# Recognition of the chaperone NapD by a nanobody

The nanobody in this study covered a surface of NapD, a chaperone from Nitrospirota, formed by one face of a helix, a neighbouring β-strand and the loop that followed it. Plausible as they may seem, the structures and binding effects described here were computed, never measured.

Target sequence: MVVASGFIETNELNDVERVADDLKARSIEVNEINNDKIVFLIERDTMAQVKSEFEPLKDIAGVKNVHLAYYSIEGADKEA

Starting nanobody: EVQLQASGGGLVQAGGSLRLSCAASGRTDSIAGVAWFRQAPGKEREFVTAIVFLTDDTSYTDSVKGRFTISRDNAKNTVYLEMNSLKPEDTAVYYCATATQYPAELIGRPSLYDYWGQGTQVTVSS

Predicted complex (target, then binder):
């Protein structure tokens, strides 16, 4: 299981709900919304799948930045 | 398990350049990121640079920014460290290391890294 988590910063507060709905339509979990920041989690079987979901996020209308906070690939010595 | 082989070190005059390689073998499909650390005699091992495999984003310690470049060749399971404008204070044994996790705020901690190469000596003379 491969995990990428982080947050999206939107250009304006008015963009937040639409961008969050877009993430949900892409089957990306929205964990928290704080003002213009949307905390998300992508969990898929392969690195390629996570990458294909992560890379387009910067291109969603209203997205200012996409920040990666944590990335994990399934391995022998994962710790919380 | 991952095995790492660091190479490319040597003796170079100040202002010169070297390219280090970190070749990975074994379970290379479980690597989330690679970092370079260095250790000078009598000093603690210090973070130099890292690359996250998801985005190819890179991080550098302040003292090497603008002079060092980390990159990778996924086809060869190899990460490179291009070192330019070398200074005597860059003299150290350079180690590459891999992790299965990449917590963006903790990449400089040696304890994050599960597998370590043997190291390659870089010596910069004035």
């Amino acid at each position: 299981m491969v995990v990428a988590s982080g947050f999206i910063e939107t250009n304006e507060l008015n963009d937040v709900e639409r961008v969050a709905d877009d993430l949900k339509a892409r089957s990306i979990e929205v964990n928290e919304i704080n003002n213009d920041k949307i905390v998300f989690l992508i969990e898929r079987d392969t690195m390629a799948q996570v990458k294909s979901e992560f890379e387009p996020l910067k291109d969603i209308a209203g997205v200012k930045n996409v920040h990666l906070a944590y990335y994990s690939i399934e391995g022998a010595d994962k710790e919380a | 398990e991952v095995q790492l082989q660091a190479s490319g070190g040597g003796l170079v005059q100040a202002g010169g350049s070297l390219r280090l390689s970190c070749a990975a073998s074994g379970r290379t499909d479980s690597i989330a990121g690679v970092a370079w650390f260095r250790q000078a005699p009598g000093k603690e091992r210090e973070f130099v640079t890292a690359i996250v495999f998801l985005t190819d984003d890179t991080s550098y310690t302040d003292s090497v920014k603008g002079r060092f470049t980390i990159s990778r060749d996924n086809a060869k399971n190899t990460v490179y460290l291009e070192m330019n404008s070398l200074k005597p204070e860059d003299t150290a044994v350079y180690y590459c290391a891999t992790a299965t996790q990449y917590p963006a705020e903790l990449i400089g901690r040696p304890s994050l890294y599960d597998y370590w190469g043997q190291g390659t000596q870089v010596t910069v003379s004035s």

Nanobody residues were numbered sequentially, not by an antibody convention. CDR2 faced the target's helix, CDR3 ran along the strand from Ala69 to Ile73, and CDR1 lay near the loop. Each candidate carried one nanobody substitution and was compared with the parent sequence, the best design up to that point.

## CDR1 and the helix face

The first candidate carried Asp29→Tyr, at a CDR1 residue that only grazed the target's Ile73. Predicted affinity was essentially unchanged. The new ring lay against the target's Lys78, but a contact with a flexible lysine at the rim was probably worth little.

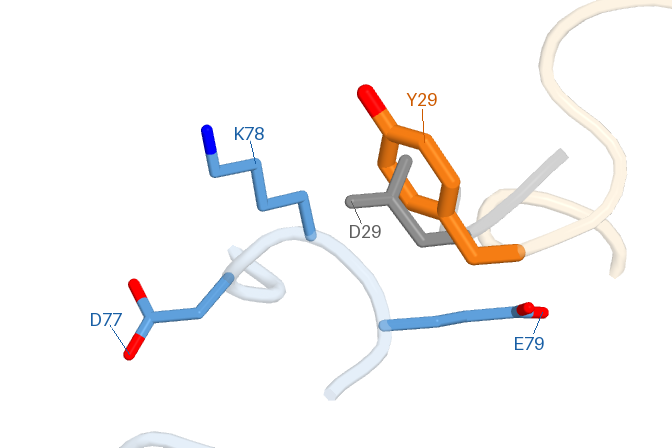
Asp29→Tyr near the target's Asp77, Lys78 and Glu79, with the old side chain gray, the new one orange and target residues blue. Here and below, any dashes link polar atoms that lie close in one sampled model; only those that persist from model to model count as bonds in the text.

Leu54→Thr altered a CDR2 residue nestled among the target's Val50, Lys51 and Phe54 on the helix and Leu68 and Tyr71 on the strand. Predicted affinity fell sharply, and no reliable complex emerged. Threonine, shorter and partly polar, presumably could not fill this largely nonpolar pocket.

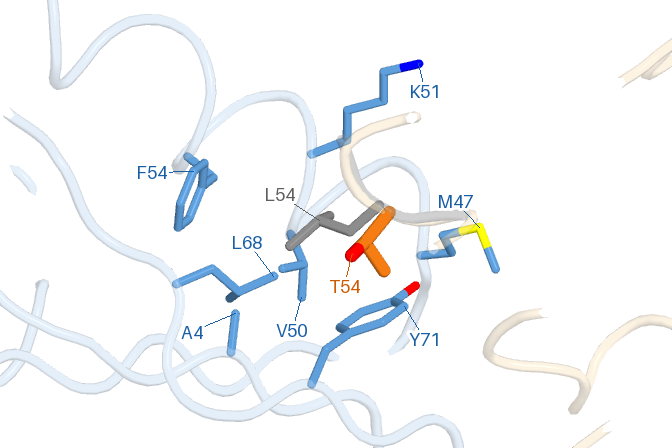
Leu54→Thr laid onto the parent's pose, with target residues including Val50, Phe54, Leu68 and Tyr71.

## Along the target's strand

In CDR3, Tyr102→Met replaced a residue whose backbone was hydrogen-bonded to that of the target's Tyr71. The candidate ranked level with the parent sequence. Methionine kept the bond, which needed only main-chain atoms, and the aromatic ring appeared dispensable.

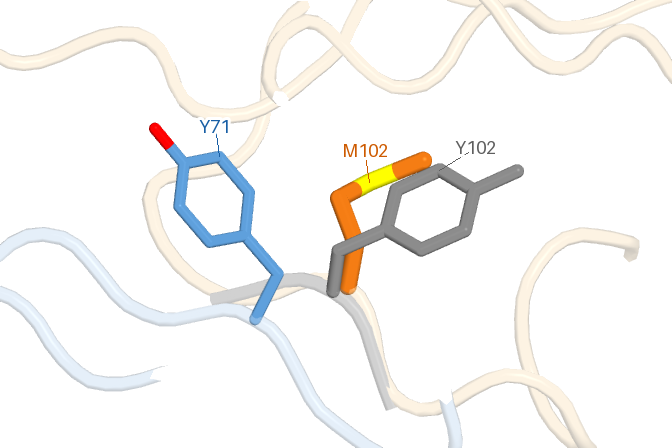
Tyr102→Met beside the target's Tyr71.

Val52→Asn changed a CDR2 side chain that rested on the target's Leu68 and Tyr71. This substitution was expected to reduce affinity greatly, and the nanobody's placement became uncertain. An amide on that nonpolar patch would probably shed water without finding replacement hydrogen bonds.

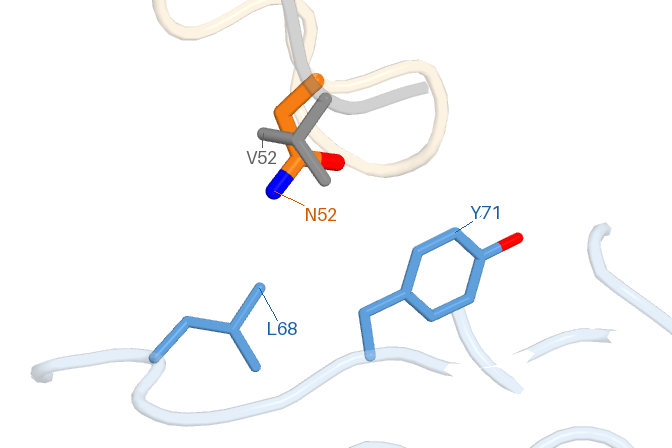
Val52→Asn with the target's Leu68 and Tyr71.

## The base and middle of CDR3

Asp114→Ser removed a negative charge from a residue with no persistent target contact. Predicted affinity held steady. Serine made no lasting contact either, suggesting that the charge had contributed little.

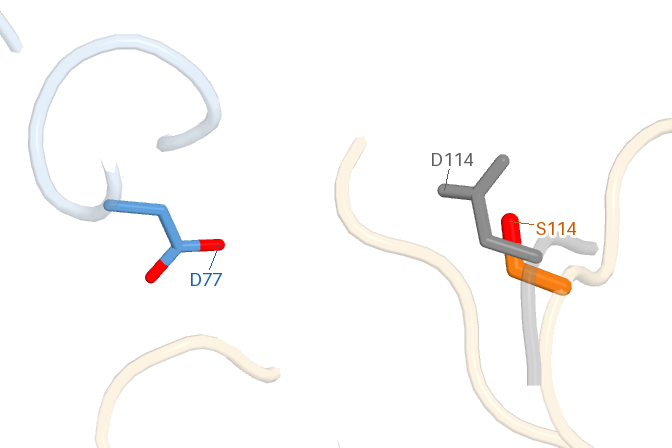
Asp114→Ser and the target's Asp77.

Asp114→His put a larger side chain at the same unengaged position. The ranking barely moved. Histidine also failed to settle against NapD, so the site seemed to lie outside the working interface.

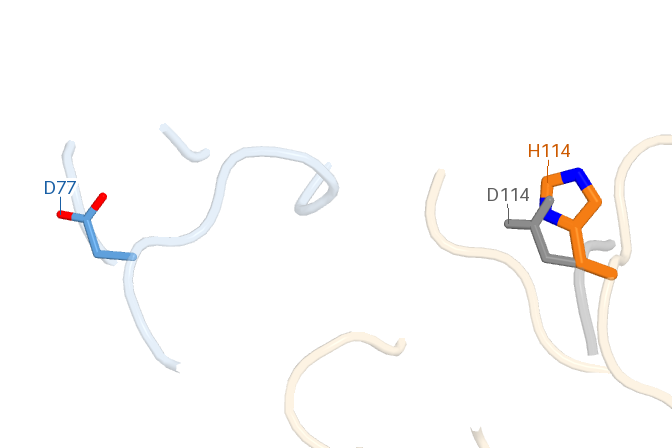
Asp114→His and the target's Asp77.

Tyr102→Asp returned to the backbone partner of the target's Tyr71. This candidate ranked far worse and had no dependable binding mode. Since methionine had been tolerated, the likely problem was a short, charged side chain beside the target's Leu68 and Tyr71. Even a main-chain bond can depend on a compatible side chain.

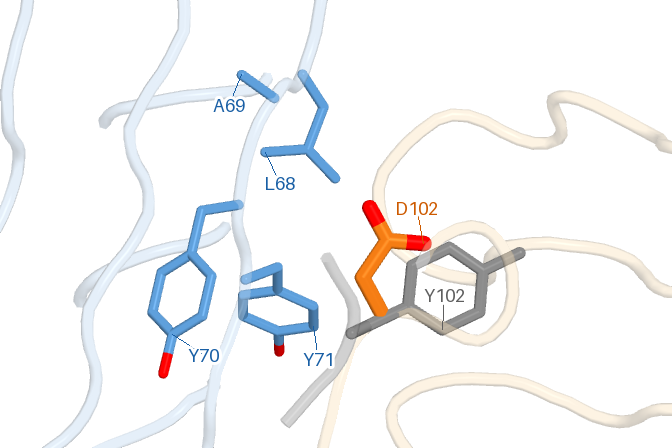
Tyr102→Asp beside the target's Leu68, Ala69, Tyr70 and Tyr71.

## The pocket between helix and strand

Leu54→Ser placed a very small side chain where leucine had bridged the target's helix and strand. A steep fall in predicted affinity followed, with no convincing docked structure. Like threonine, serine probably left the pocket underfilled and offered a hydroxyl to nonpolar walls.

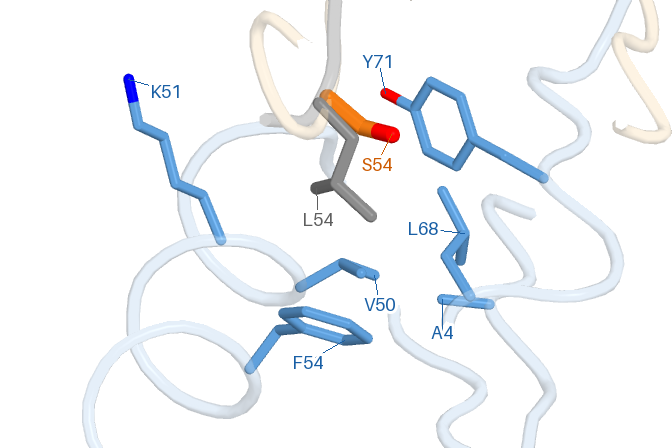
Leu54→Ser laid onto the parent's pose, with target residues including Val50, Phe54, Leu68 and Tyr71.

## Where the strand meets the loop

Thr100→Val exchanged a hydroxyl for a methyl group at a CDR3 residue that shared a backbone hydrogen bond with the target's Ile73. Predicted affinity rose, and this candidate became the parent sequence. Valine retained the bond and added packing against the target's Glu74. It probably preserved threonine's compact, strand-favoring shape while being easier to shield from water.

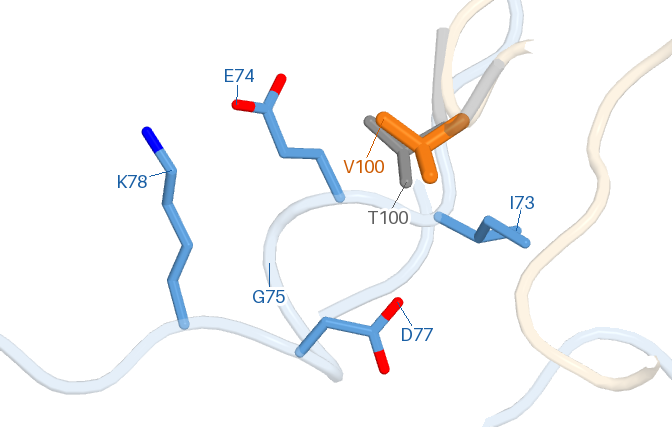
Thr100→Val beside the target's loop, including Ile73 and Glu74.

Val100→Trp then enlarged the residue that bonded to the target's Ile73 and touched Glu74. The candidate ranked worse. The backbone bond survived, but the indole lay against the target's Ser72 and Asp77 instead of Glu74. These polar neighbours apparently made a poor substitute for valine's close fit.

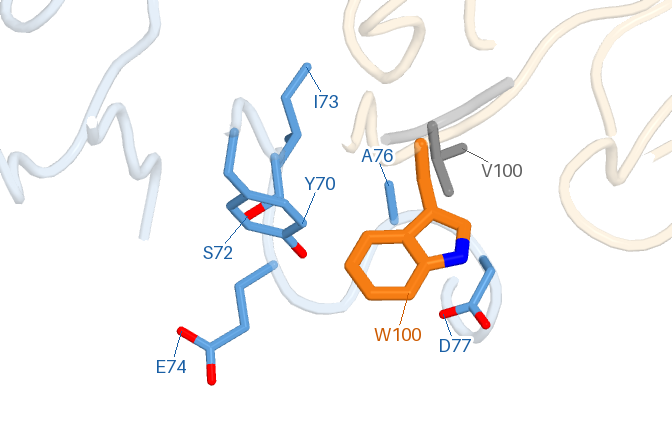
Val100→Trp with target residues including Ser72, Ile73, Glu74 and Asp77.

## CDR2 and CDR1 over the target

Leu54→Phe offered a larger hydrophobic group in place of the leucine lodged between the target's helix and strand. Predicted affinity dropped steeply, and the complex could not be modelled with confidence. Nonpolar character alone seemed insufficient, perhaps because a rigid, flat ring could not fit where a branched chain had.

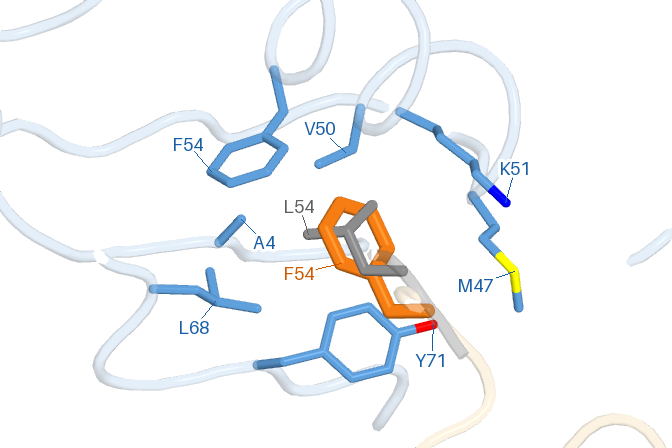
The nanobody's Leu54→Phe among target residues including Val50, Phe54, Leu68 and Tyr71.

Ile31→Thr made a CDR1 residue more polar where it brushed the target's Met47 and Ile73. The substitution was expected neither to enhance nor to reduce affinity. Threonine kept both glancing contacts, which were probably too slight for polarity to matter. The nanobody's Val52 lost its contact with the target's Tyr71, at no evident cost.

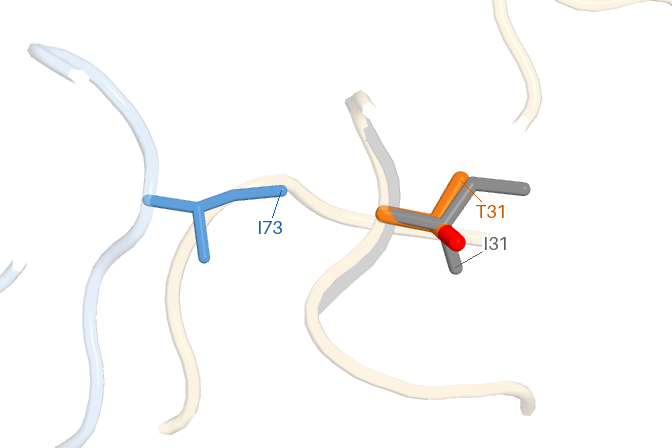
Ile31→Thr near the target's Ile73.

Gly33→Leu added a side chain at a CDR1 position that had no stable contact with NapD. The candidate ranked better and was carried forward, with Val100, as the new parent sequence. Leu33 itself did not engage the target. However, the nanobody's Tyr102 now packed against the target's Leu68 and Tyr71, while Val52 lost touch with Tyr71. The benefit was probably indirect, with leucine supporting the neighbouring binding loops from within the nanobody.

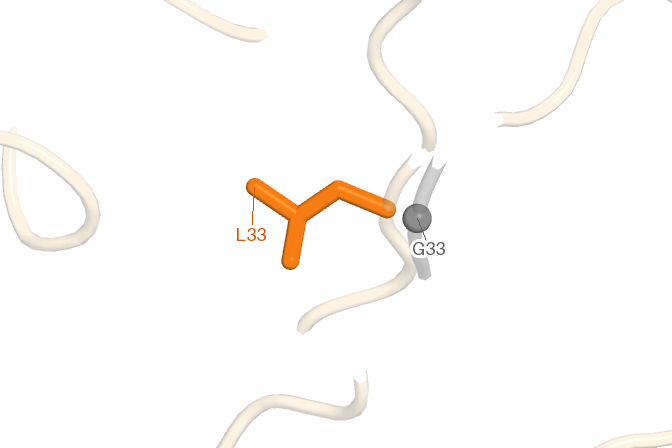
Gly33→Leu, with no target residue close enough to be drawn.

## CDR3 against the strand

Pro103→Val replaced a proline that lay against the target's Tyr70. Predicted affinity fell. Valine still touched that ring, and the nanobody's Tyr102 reached it too, but Ala32 lost contact with the target's Ile73, as did Val52 with the target's Leu68. Proline's restricted backbone may have held CDR3 in a shape that seated the other loops well.

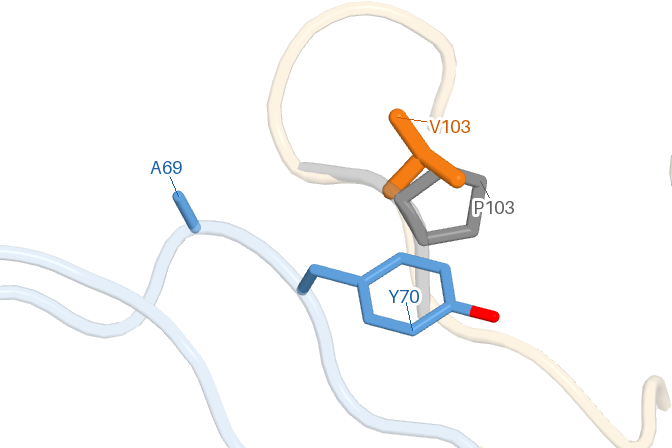
Pro103→Val beside the target's Ala69 and Tyr70.

Val100→Phe introduced a phenyl ring where valine met the target's Ile73 and Glu74. This candidate ranked far below the parent sequence. The ring touched the target's Ala76, but the backbone bond to Ile73 and the Glu74 contact disappeared, and the nanobody's Val52 parted from the target's Leu68. Both aromatics seemed too bulky here, and the lost bond may explain why phenylalanine fared especially badly, although size alone did not account for the difference.

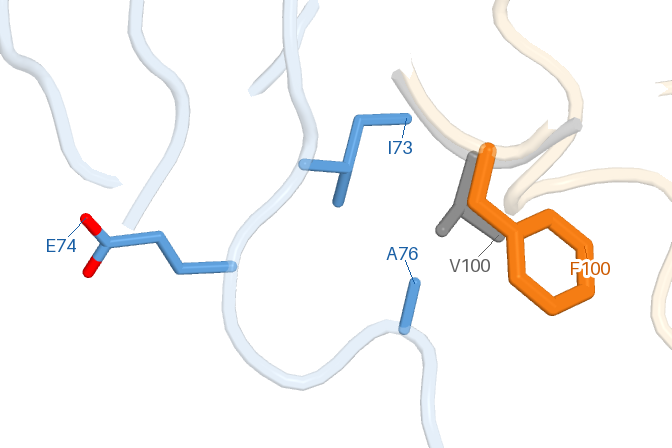
Val100→Phe with the target's Ile73, Glu74 and Ala76.

## The helix pocket and the flank of CDR3

Leu54→His set an imidazole in place of the leucine enclosed by the target's Val50, Lys51, Phe54, Leu68 and Tyr71. It was expected to reduce affinity severely, and no trustworthy arrangement was found. Histidine probably combined the drawbacks of the other replacements, being both polar and flat.

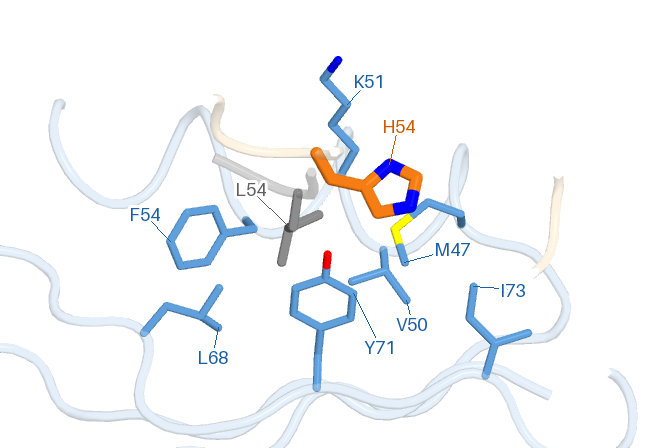
Leu54→His among target residues including Val50, Lys51, Phe54, Leu68 and Tyr71.

Leu106→Asp put a charge at a CDR3 position with no consistent target contact. Predicted affinity stayed about the same. Aspartate likewise remained clear of NapD, where it could presumably stay hydrated, unlike aspartate at nanobody position 102.

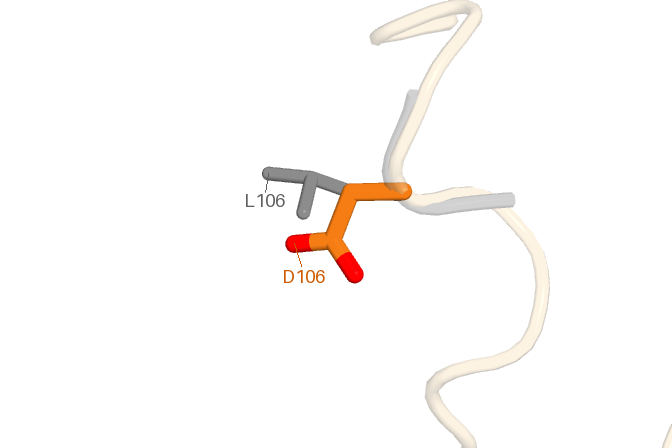
Leu106→Asp, with no target residue near enough to be drawn.

## The interface as a whole

The best design combined Thr100→Val and Gly33→Leu. It ranked far better than the starting nanobody, although its modelled interface was only moderately certain.

Final nanobody: EVQLQASGGGLVQAGGSLRLSCAASGRTDSIALVAWFRQAPGKEREFVTAIVFLTDDTSYTDSVKGRFTISRDNAKNTVYLEMNSLKPEDTAVYYCATAVQYPAELIGRPSLYDYWGQGTQVTVSS

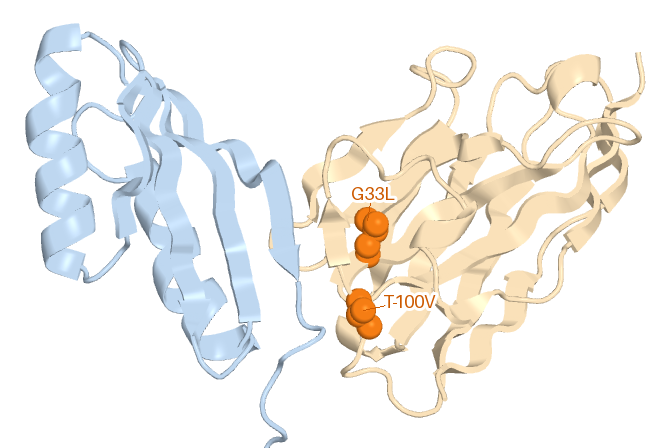
The final complex, with NapD pale blue, the nanobody pale orange and the side chains of Leu33 and Val100 as orange spheres.

The predictions favored a binder that filled the pocket between NapD's helix and strand with leucine at nanobody position 54, supported by nonpolar Val52 against the target's Leu68. Smaller polar residues and rings at 54 were strongly disfavored, as was an amide at 52.

They also favored a CDR3 that paired with the target's backbone, through nanobody residues 100, 102 and 104 to the target's Ile73, Tyr71 and Ala69, respectively. Position 100 was best served by compact valine rather than an aromatic, 102 by a large uncharged side chain rather than aspartate, and 103 by proline against the target's Tyr70. Behind these contacts, leucine was preferred to glycine at nanobody position 33, while the changes tried at 29, 31, 106 and 114 made little predicted difference.